The target is the phosphoribosylformylglycinamidine synthase subunit PurS from Dadabacteria bacterium.

Target sequence: MKQFSVKIEVKLKPVVLDPQGKAVLNALSGLGFSGVSDARVGKIVELTMEGASADEVGRKADEMCRKLLSNPVIEDSSVEITEK

Starting antibody Fv, with VH and VL each numbered sequentially: VH: QVQLQQSDAELVKPGASVKISCKASGYTFTDNYMHWVKQKPEQGLEWIGYIEPENGDTKYNEKFKGKATLTADKSSSTAYMQLNSLTSEDSAVYFCKMNDDGYWGQGTTLTVSS VL: DIVMTQSQKFMSTSLGNRVSVTCKASQNIRKILAWFQQKPGQSPKTLIYSASTRFSGVPDRFTGSGSGTDFTLTINNVQSEDLAEYFCQQLLSEPQTFGGGTKLEIK

Predicted structure:
């Protein structure tokens, strides 16, 4: 089996309200940073995976996103795979 | 050198069964999946399914459940596909393929005729 | 099932030219796509996996690009041995479906 580094980015869909982004925006304004019109917060999940091929690992990573790592109703996920 | 050597062409009558073999060499058989693909003479490629030789786990395209049965023999590094209840619609070239996106076998032509 | 569409069934070009074969997925498949080459009378051979990674032994004049739903196989400096049919296959969702193929002819 080969070893792969998998980087998964999870972000709220653009139309979904982001309370954490709003809190960050407000805090930045309170610290004196002007010119920031919006802020959005996401998550990064980094995995080390074993598999036969990059495409198999990608299929498994997609399943992880659908079942656990993201909520597909309100979030988008991206998957980047690199063979070690 | 990776090689997938498939069994010879088959000519069979409707209603029969056949078992096509795919002997693997040049890589670790049990670390990789074996996929099977059907190609009709007029250029349709269809994914049949795969087997994980290490544990015998399989996945099938729903269209081929009940038609195809995938097995593997770890001791001989050979994957098998059995096709049952053959009709003229099963006449095609069948390929084994290492993993989703790896090396391909040379193909086995199956002809089902009265 | 995910439908893979190769809108051009036939393409014709001359030696040395650049040609692009396209493949469109009916839904997002990330980059989980492969390209295969099938020369007349032969089995398919893997050219590209993960949308853009060349398989072992494939010349660098073959490049893959795209993500999501729109994918392209580009052949630079077309050679006579590139006479073949080219297929894409999505590998994300079972059943793992193929495009209908694009036959490349060399004048």
């Amino acid at each position: 089996m080969k070893q792969f580094s998998v980087k998964i980015e999870v972000k709220l869909k653009p139309v979904v309200l982001d309370p954490q982004g709003k809190a960050v925006l407000n805090a930045l304004s309170g610290l004196g940073f002007s010119g920031v019109s919006d802020a959005r917060v996401g998550k990064i999940v980094e995995l080390t995976m074993e598999g036969a091929s990059a495409d198999e690992v990608g299929r498994k990573a997609d399943e992880m996103c659908r079942k656990l790592l993201s909520n597909p109703v309100i979030e988008d996920s991206s998957v980047e795979i690199t063979e070690k | 050198q990776v090689q997938l050597q498939q069994s010879d062409a088959e000519l069979v009558k409707p209603g029969a069964s056949v078992k096509i073999s795919c002997k693997a060499s040049g890589y670790t058989f049990t670390d990789n999946y074996m996929h099977w693909v059907k190609q009709k003479p007029e250029q349709g490629l269809e994914w049949i399914g795969y087997i994980e030789p290490e544990n015998g786990d399989t996945k099938y395209n729903e269209k081929f459940k009940g038609k195809a049965t995938l097995t593997a023999d770890k001791s001989s590094s050979t994957a098998y596909m059995q096709l049952n209840s053959l009709t003229s619609e099963d006449s095609a070239v069948y390929f084994c393929k290492m993993n989703d996106d790896g090396y391909w076998g040379q193909g086995t032509t199956l002809t089902v005729s009265s | 099932d995910i439908v893979m569409t190769q809108s051009q069934k036939f393409m014709s070009t001359s030696l040395g030219n650049r040609v692009s074969v396209t493949c469109k997925a009916s839904q997002n498949i990330r980059k989980i796509l492969a390209w295969f080459q099938q020369k007349p009378g032969q089995s398919p051979k893997t050219l590209i996996y993960s949308a853009s990674t060349r398989f072992s032994g494939v010349p660098d004049r073959f490049t893959g690009s795209g993500s999501g739903t729109d994918f392209t196989l580009t052949i630079n400096n077309v050679q006579s041995e590139d006479l073949a049919e080219y297929f894409c296959q999505q590998l994300l969702s079972e059943p793992q479906t193929f495009g209908g193929g694009t036959k490349l002819e060399i004048k």

All structures and effects on binding described here were computed, and none was measured.

The first trial examined VL R30K+L92Y, and the predicted result was a loss of binding relative to the starting design. In CDR-L1, VL R30 had formed a salt bridge with target D62, hydrogen-bonded to the side chain and backbone of target S77, and rested against target V79. In CDR-L3, VL L92 had also leaned on target D62. The variant could not be placed reliably, and this trial could not separate the two mutations' effects.

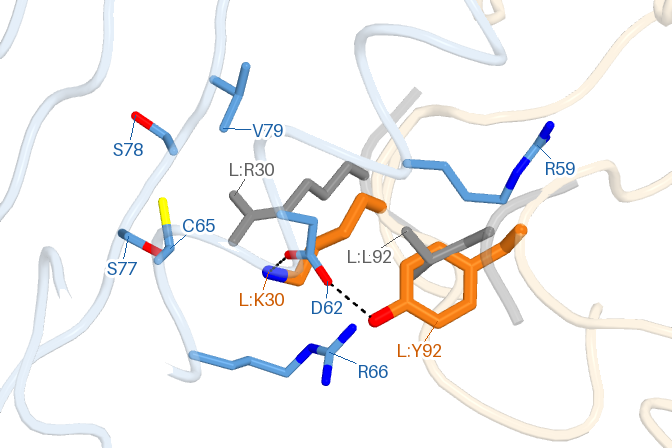
VL R30K+L92Y near target D62, S77 and V79, with old side chains in gray, new ones in orange and target residues in blue. Here and below, any dashes link polar atoms that lie close in one sampled model; the text follows the consensus of the predictions, so the two can differ.

VL R30Q made predicted binding much weaker, and the model found no dependable arrangement for the complex. Glutamine can form hydrogen bonds, but it is shorter than arginine and neutral. Giving up the salt bridge to target D62, and perhaps the reach to target S77, was the likely cost.

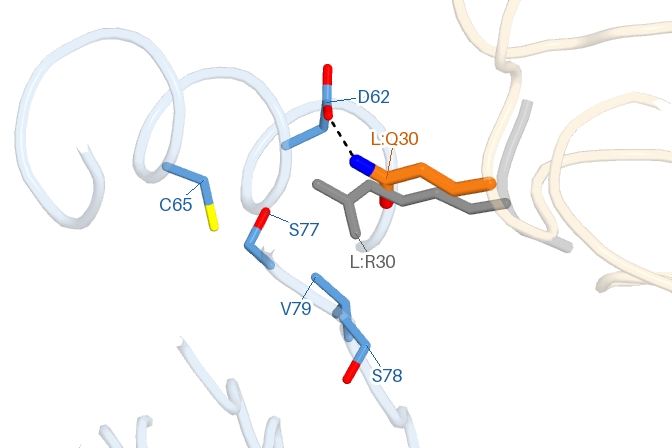
VL R30Q with target D62, S77 and V79.

Predicted affinity following VH N32G turned out lower. This CDR-H1 asparagine had only grazed target A52, and the variant's binding mode was uncertain, so the contacts explained little. Glycine may have loosened the loop between VH D31 and Y33, both of which hydrogen-bonded to the target.

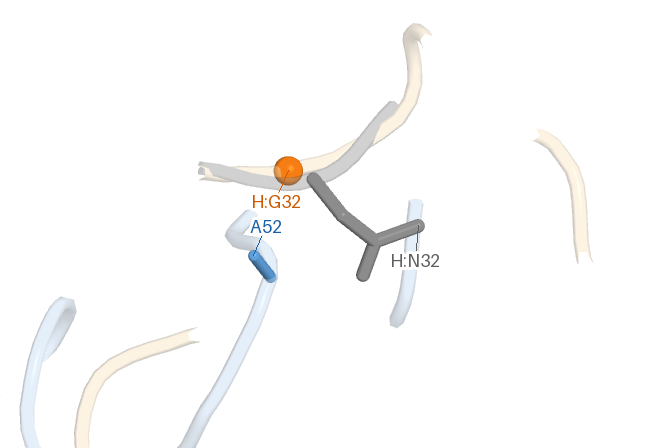
VH N32G beside target A52.

For VL L92I, the computed result was a gain in binding over the starting design, and this variant became the current lead. Isoleucine lay against target D62 just as leucine had. The two are equally large and nonpolar, but isoleucine branches closer to the backbone, which may have improved the fit or steadied CDR-L3. No new contact accounted for the gain.

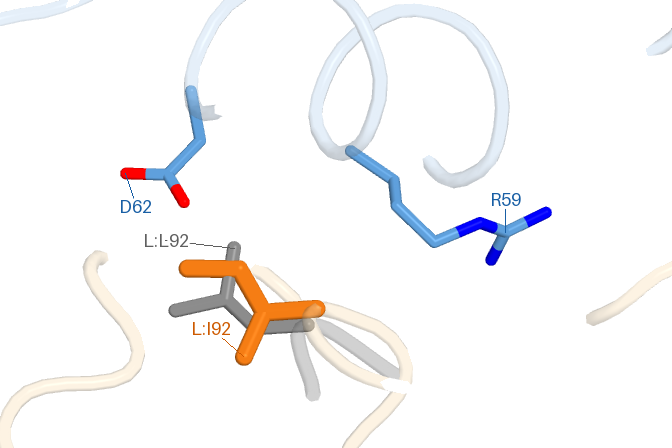
VL L92I with target R59 and D62.

VH D31F+D100H made modelled binding far weaker than that of the current lead, with no trustworthy structure emerging. VH D31 had touched target M1 and hydrogen-bonded to its backbone. VH D100, in CDR-H3, had made a salt bridge with target R59 and a hydrogen bond to the backbone of target E56. Phenylalanine lacks a polar group and histidine lacks the negative charge, so either mutation could have been responsible.

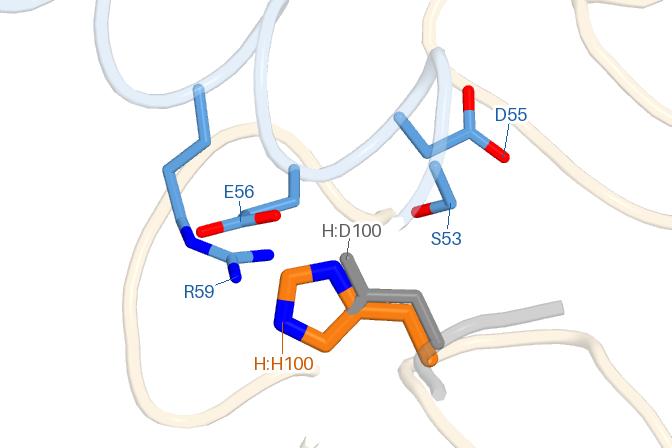
VH D100H laid onto the earlier design's pose, with target D55, E56 and R59.

Expected affinity after VL I32Y was much lower. The CDR-L1 isoleucine had nestled against D55 and G58 on a target helix. Because glycine has no side chain, it lets a neighbor approach the helix closely, and a tyrosine ring was probably too large for that snug spot. The variant gave no reliable complex in which to check.

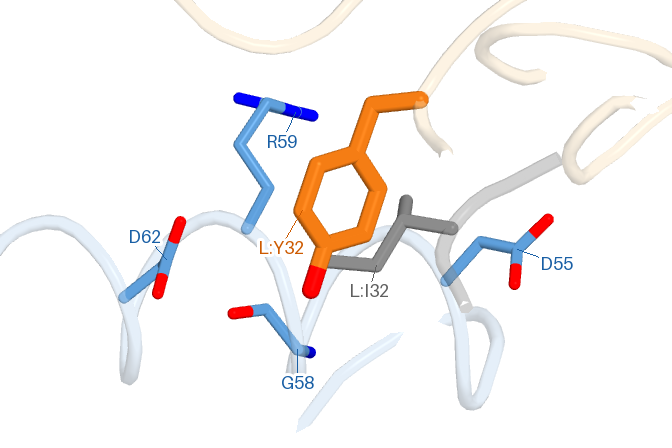
VL I32Y with target D55 and G58.

The next trial tested VL S50K, and the prediction was a large loss against the current lead. This CDR-L2 serine had hydrogen-bonded to target D55 through both its backbone and its hydroxyl. Lysine might seem a natural partner for aspartate, yet the model could not settle on a binding mode. A short hydrogen-bonding group apparently suited this close approach better than a long, charged one.

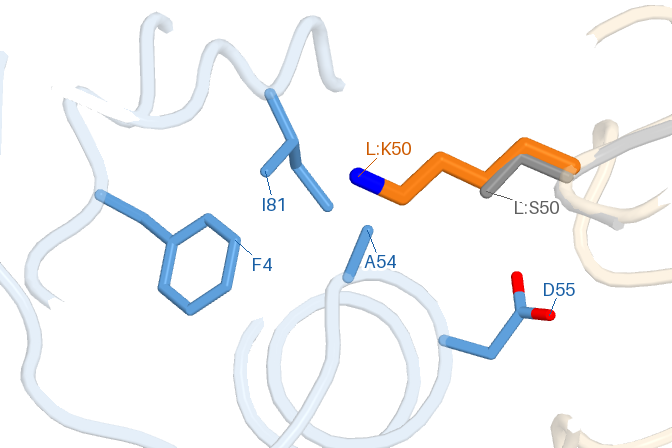
VL S50K superimposed on the earlier design's pose, with target A54 and D55.

VL R30Q, now on the lead carrying VL L92I, again made predicted binding much weaker and left the complex poorly defined. The change at VL 92 evidently did not compensate for losing arginine's links to target D62 and S77.

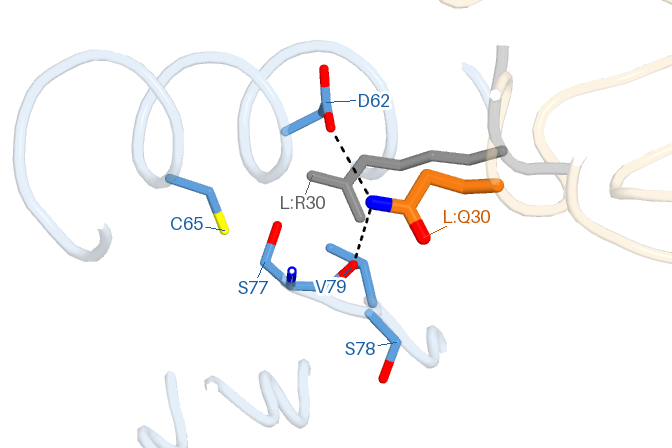
VL R30Q with target D62, S77 and V79.

Computed affinity following VL L91K fell sharply, and the variant had no convincing placement. The CDR-L3 leucine had pressed against target D55 while its backbone hydrogen-bonded to target R59. Lysine keeps those backbone atoms, but it may have lost the nonpolar fit and brought a positive charge too near that arginine. As at VL 50, offering target D55 an opposite charge did not help.

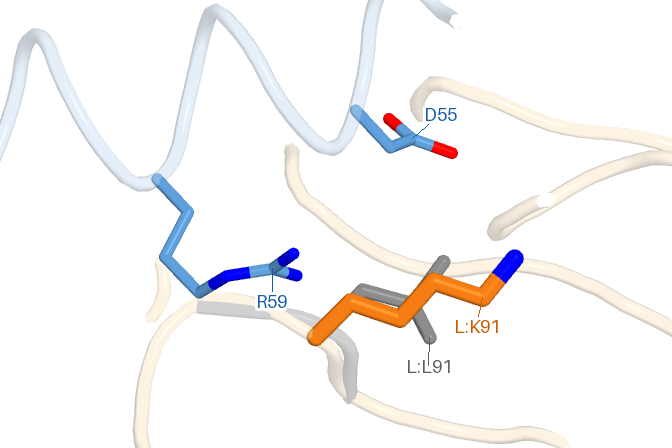
VL L91K laid onto the earlier design's pose, with target D55 and R59.

When VH D100N was examined, predicted binding dropped far below that of the current lead, and the structure became uncertain. Asparagine has nearly the shape of aspartate and could in principle still hydrogen-bond to the backbone of target E56. It cannot form a salt bridge with target R59, however, which pointed to the negative charge as the important feature.

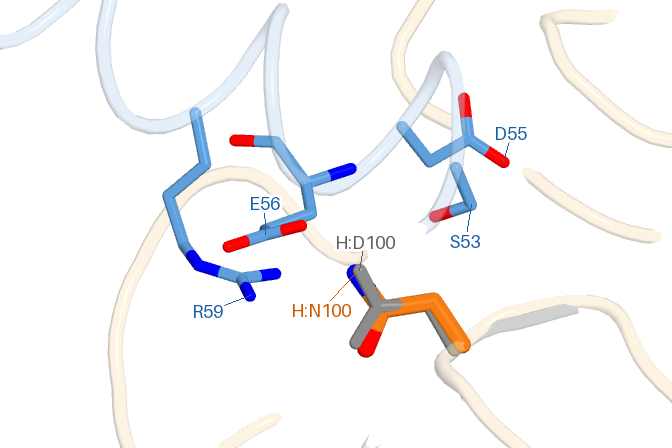
VH D100N placed on the earlier design's pose, with target E56 and R59.

VL R30K on its own made modelled binding weaker. Lysine kept the salt bridge with target D62, the hydrogen bond to the side chain of target S77 and the contact with target V79. It lay against that serine but lost the hydrogen bond to its backbone, while elsewhere VL Y49 gained contact with target A54. Since lysine cost less than glutamine had, positive charge seemed to do part of the job, with arginine's broad guanidinium group reaching more partners at once.

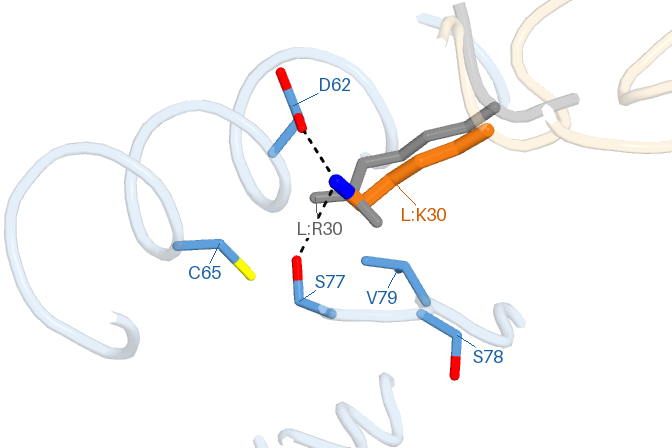
VL R30K with target D62, S77 and V79.

Predicted affinity after VH D31S turned out much lower, with no well-defined complex. Aspartate had touched target M1 and hydrogen-bonded to its backbone. Serine is also polar, but it may have been too short, or too weak an acceptor without the charge, to hold the start of the target chain.

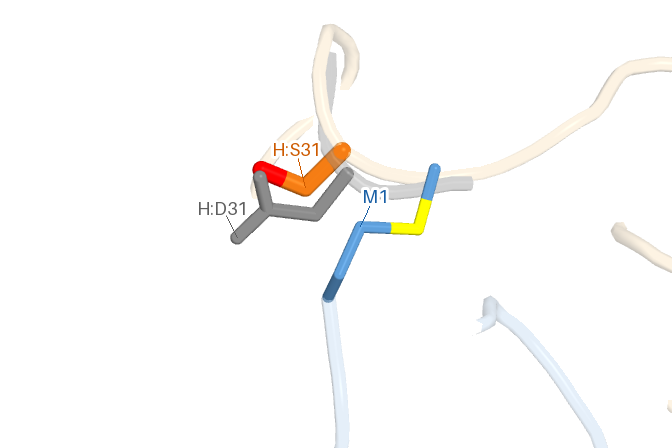
VH D31S laid onto the earlier design's pose, with target M1.

For VL S93L+Q96L, the computed result was a gain in binding, and the pair joined VL L92I in the current lead. Both original CDR-L3 residues had only brushed target R59. VL L96 now packed against it, whereas VL L93 made just light contact with target R59 and R66. VH D100 also gained packing against target D55 and E56.

Arginine has a hydrocarbon stem beneath its charged tip, so a leucine can cover it while leaving room for a salt bridge. That made VL Q96L a plausible contributor, but neither mutation was tested alone.

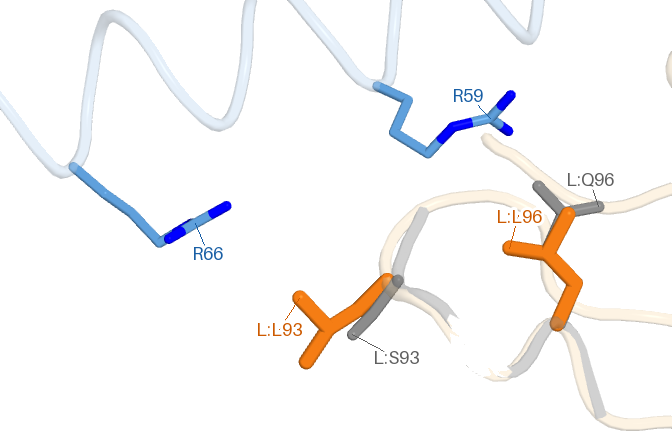
VL S93L+Q96L with target R59 and R66.

The reversion VL I92L made predicted binding far weaker. It replaced the isoleucine lying against target D62 with the original leucine, and the complex could no longer be modelled with confidence. The preference for isoleucine therefore held alongside VL L93 and L96, although contacts alone did not explain such a large effect from so small a change.

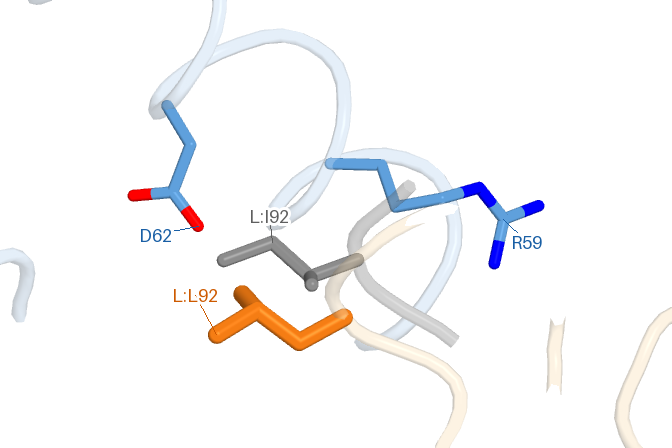
VL I92L with target R59 and D62.

Expected affinity following VL Y49F+I92H was much lower, and the binding mode was unresolved. The framework residue VL Y49 only skimmed target D55 in the current lead, and phenylalanine removed just its hydroxyl. Histidine put a polar ring where VL I92 had met target D62. The sensitivity of VL 92 made histidine the likelier cause, though the trial did not isolate it.

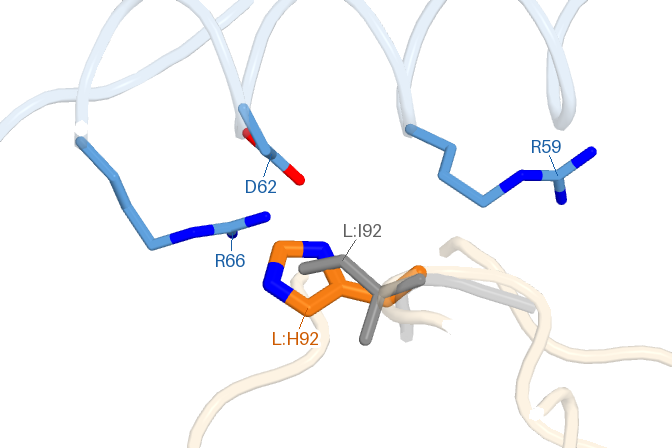
VL I92H with target R59, D62 and R66.

Binding was next examined for VL Y49V, and the prediction was a gain, so this mutation was added to the current lead. Like tyrosine, valine made only glancing contact with target D55, and VH D100 lost its packing against that same residue. These contacts did not explain the improvement. A smaller framework side chain may have given the neighboring loops room to settle.

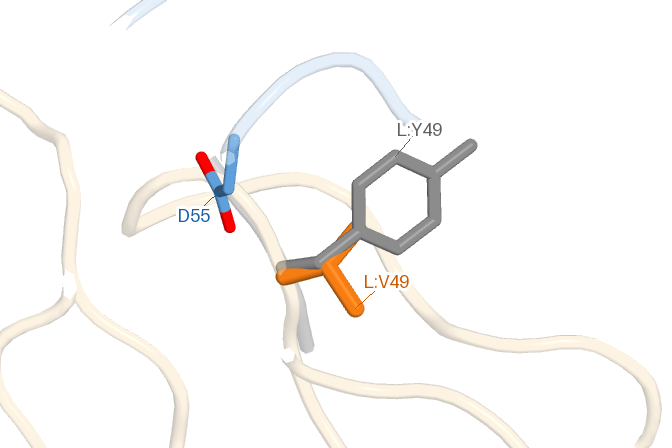
VL Y49V beside target D55.

VL I92D made computed binding much weaker and yielded no reliable structure. It exchanged a nonpolar side chain touching target D62 for a negatively charged one. Repulsion between the two aspartates was a likely cause, along with the loss of isoleucine's shape.

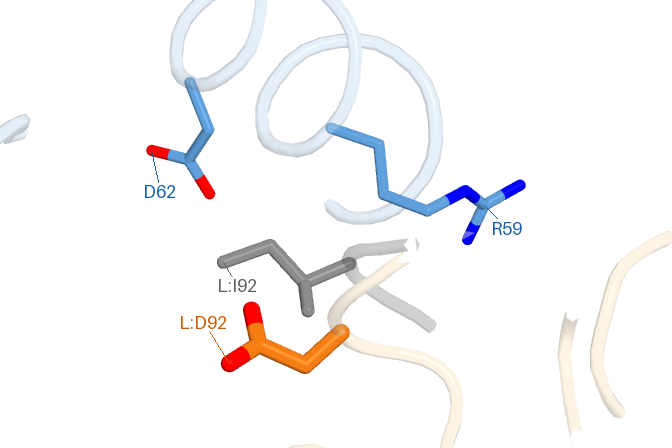
VL I92D with target R59 and D62.

The best design overall carried VL Y49V+L92I+S93L+Q96L with VH unchanged. It was predicted to bind far better than the starting design, through a confidently modelled interface.

Final design: VH: QVQLQQSDAELVKPGASVKISCKASGYTFTDNYMHWVKQKPEQGLEWIGYIEPENGDTKYNEKFKGKATLTADKSSSTAYMQLNSLTSEDSAVYFCKMNDDGYWGQGTTLTVSS VL: DIVMTQSQKFMSTSLGNRVSVTCKASQNIRKILAWFQQKPGQSPKTLIVSASTRFSGVPDRFTGSGSGTDFTLTINNVQSEDLAEYFCQQLILEPLTFGGGTKLEIK

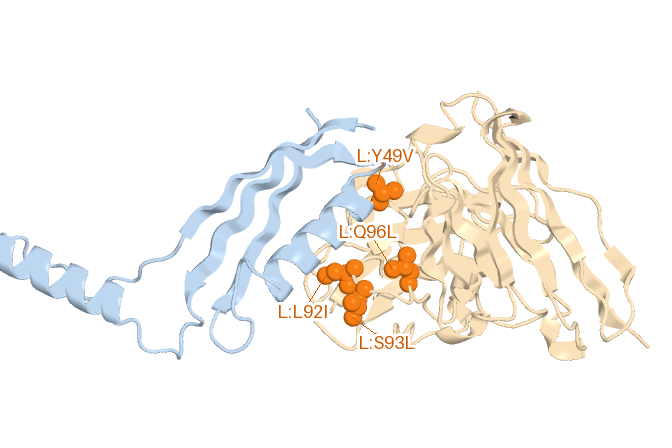
The whole final complex, with the target in pale blue, the binder in pale orange and side chains that differ from the start as orange spheres.

The predictions favored a binder that gripped the target helix bearing D55, E56, R59 and D62, with further holds on M1 and the strand at S77 and V79. The polar anchors were arginine at VL 30 for target D62 and S77, aspartate at VH 100 for target R59 and E56, aspartate at VH 31 for target M1, and a small serine at VL 50 for target D55. VH Y33 added packing and a hydrogen bond to target E56, while VH D101 sat near the like charge of target D55. Neither was varied, so their value remained untested.

Around those anchors, the models preferred aliphatic side chains even against charged target residues: isoleucine at VL 32 against target D55 and G58, leucine at VL 91 against target D55, isoleucine at VL 92 against target D62, and the leucine pair at VL 93 and 96 near target R59. At the edge, valine was favored over tyrosine at VL 49.

The predictions argued against neutralizing either salt bridge, shortening VH D31, or putting glycine at VH 32, tyrosine at VL 32, lysine at VL 50 or 91, or aspartate at VL 92. Overall, they favored keeping the existing polar anchors and refining the nonpolar fit around them.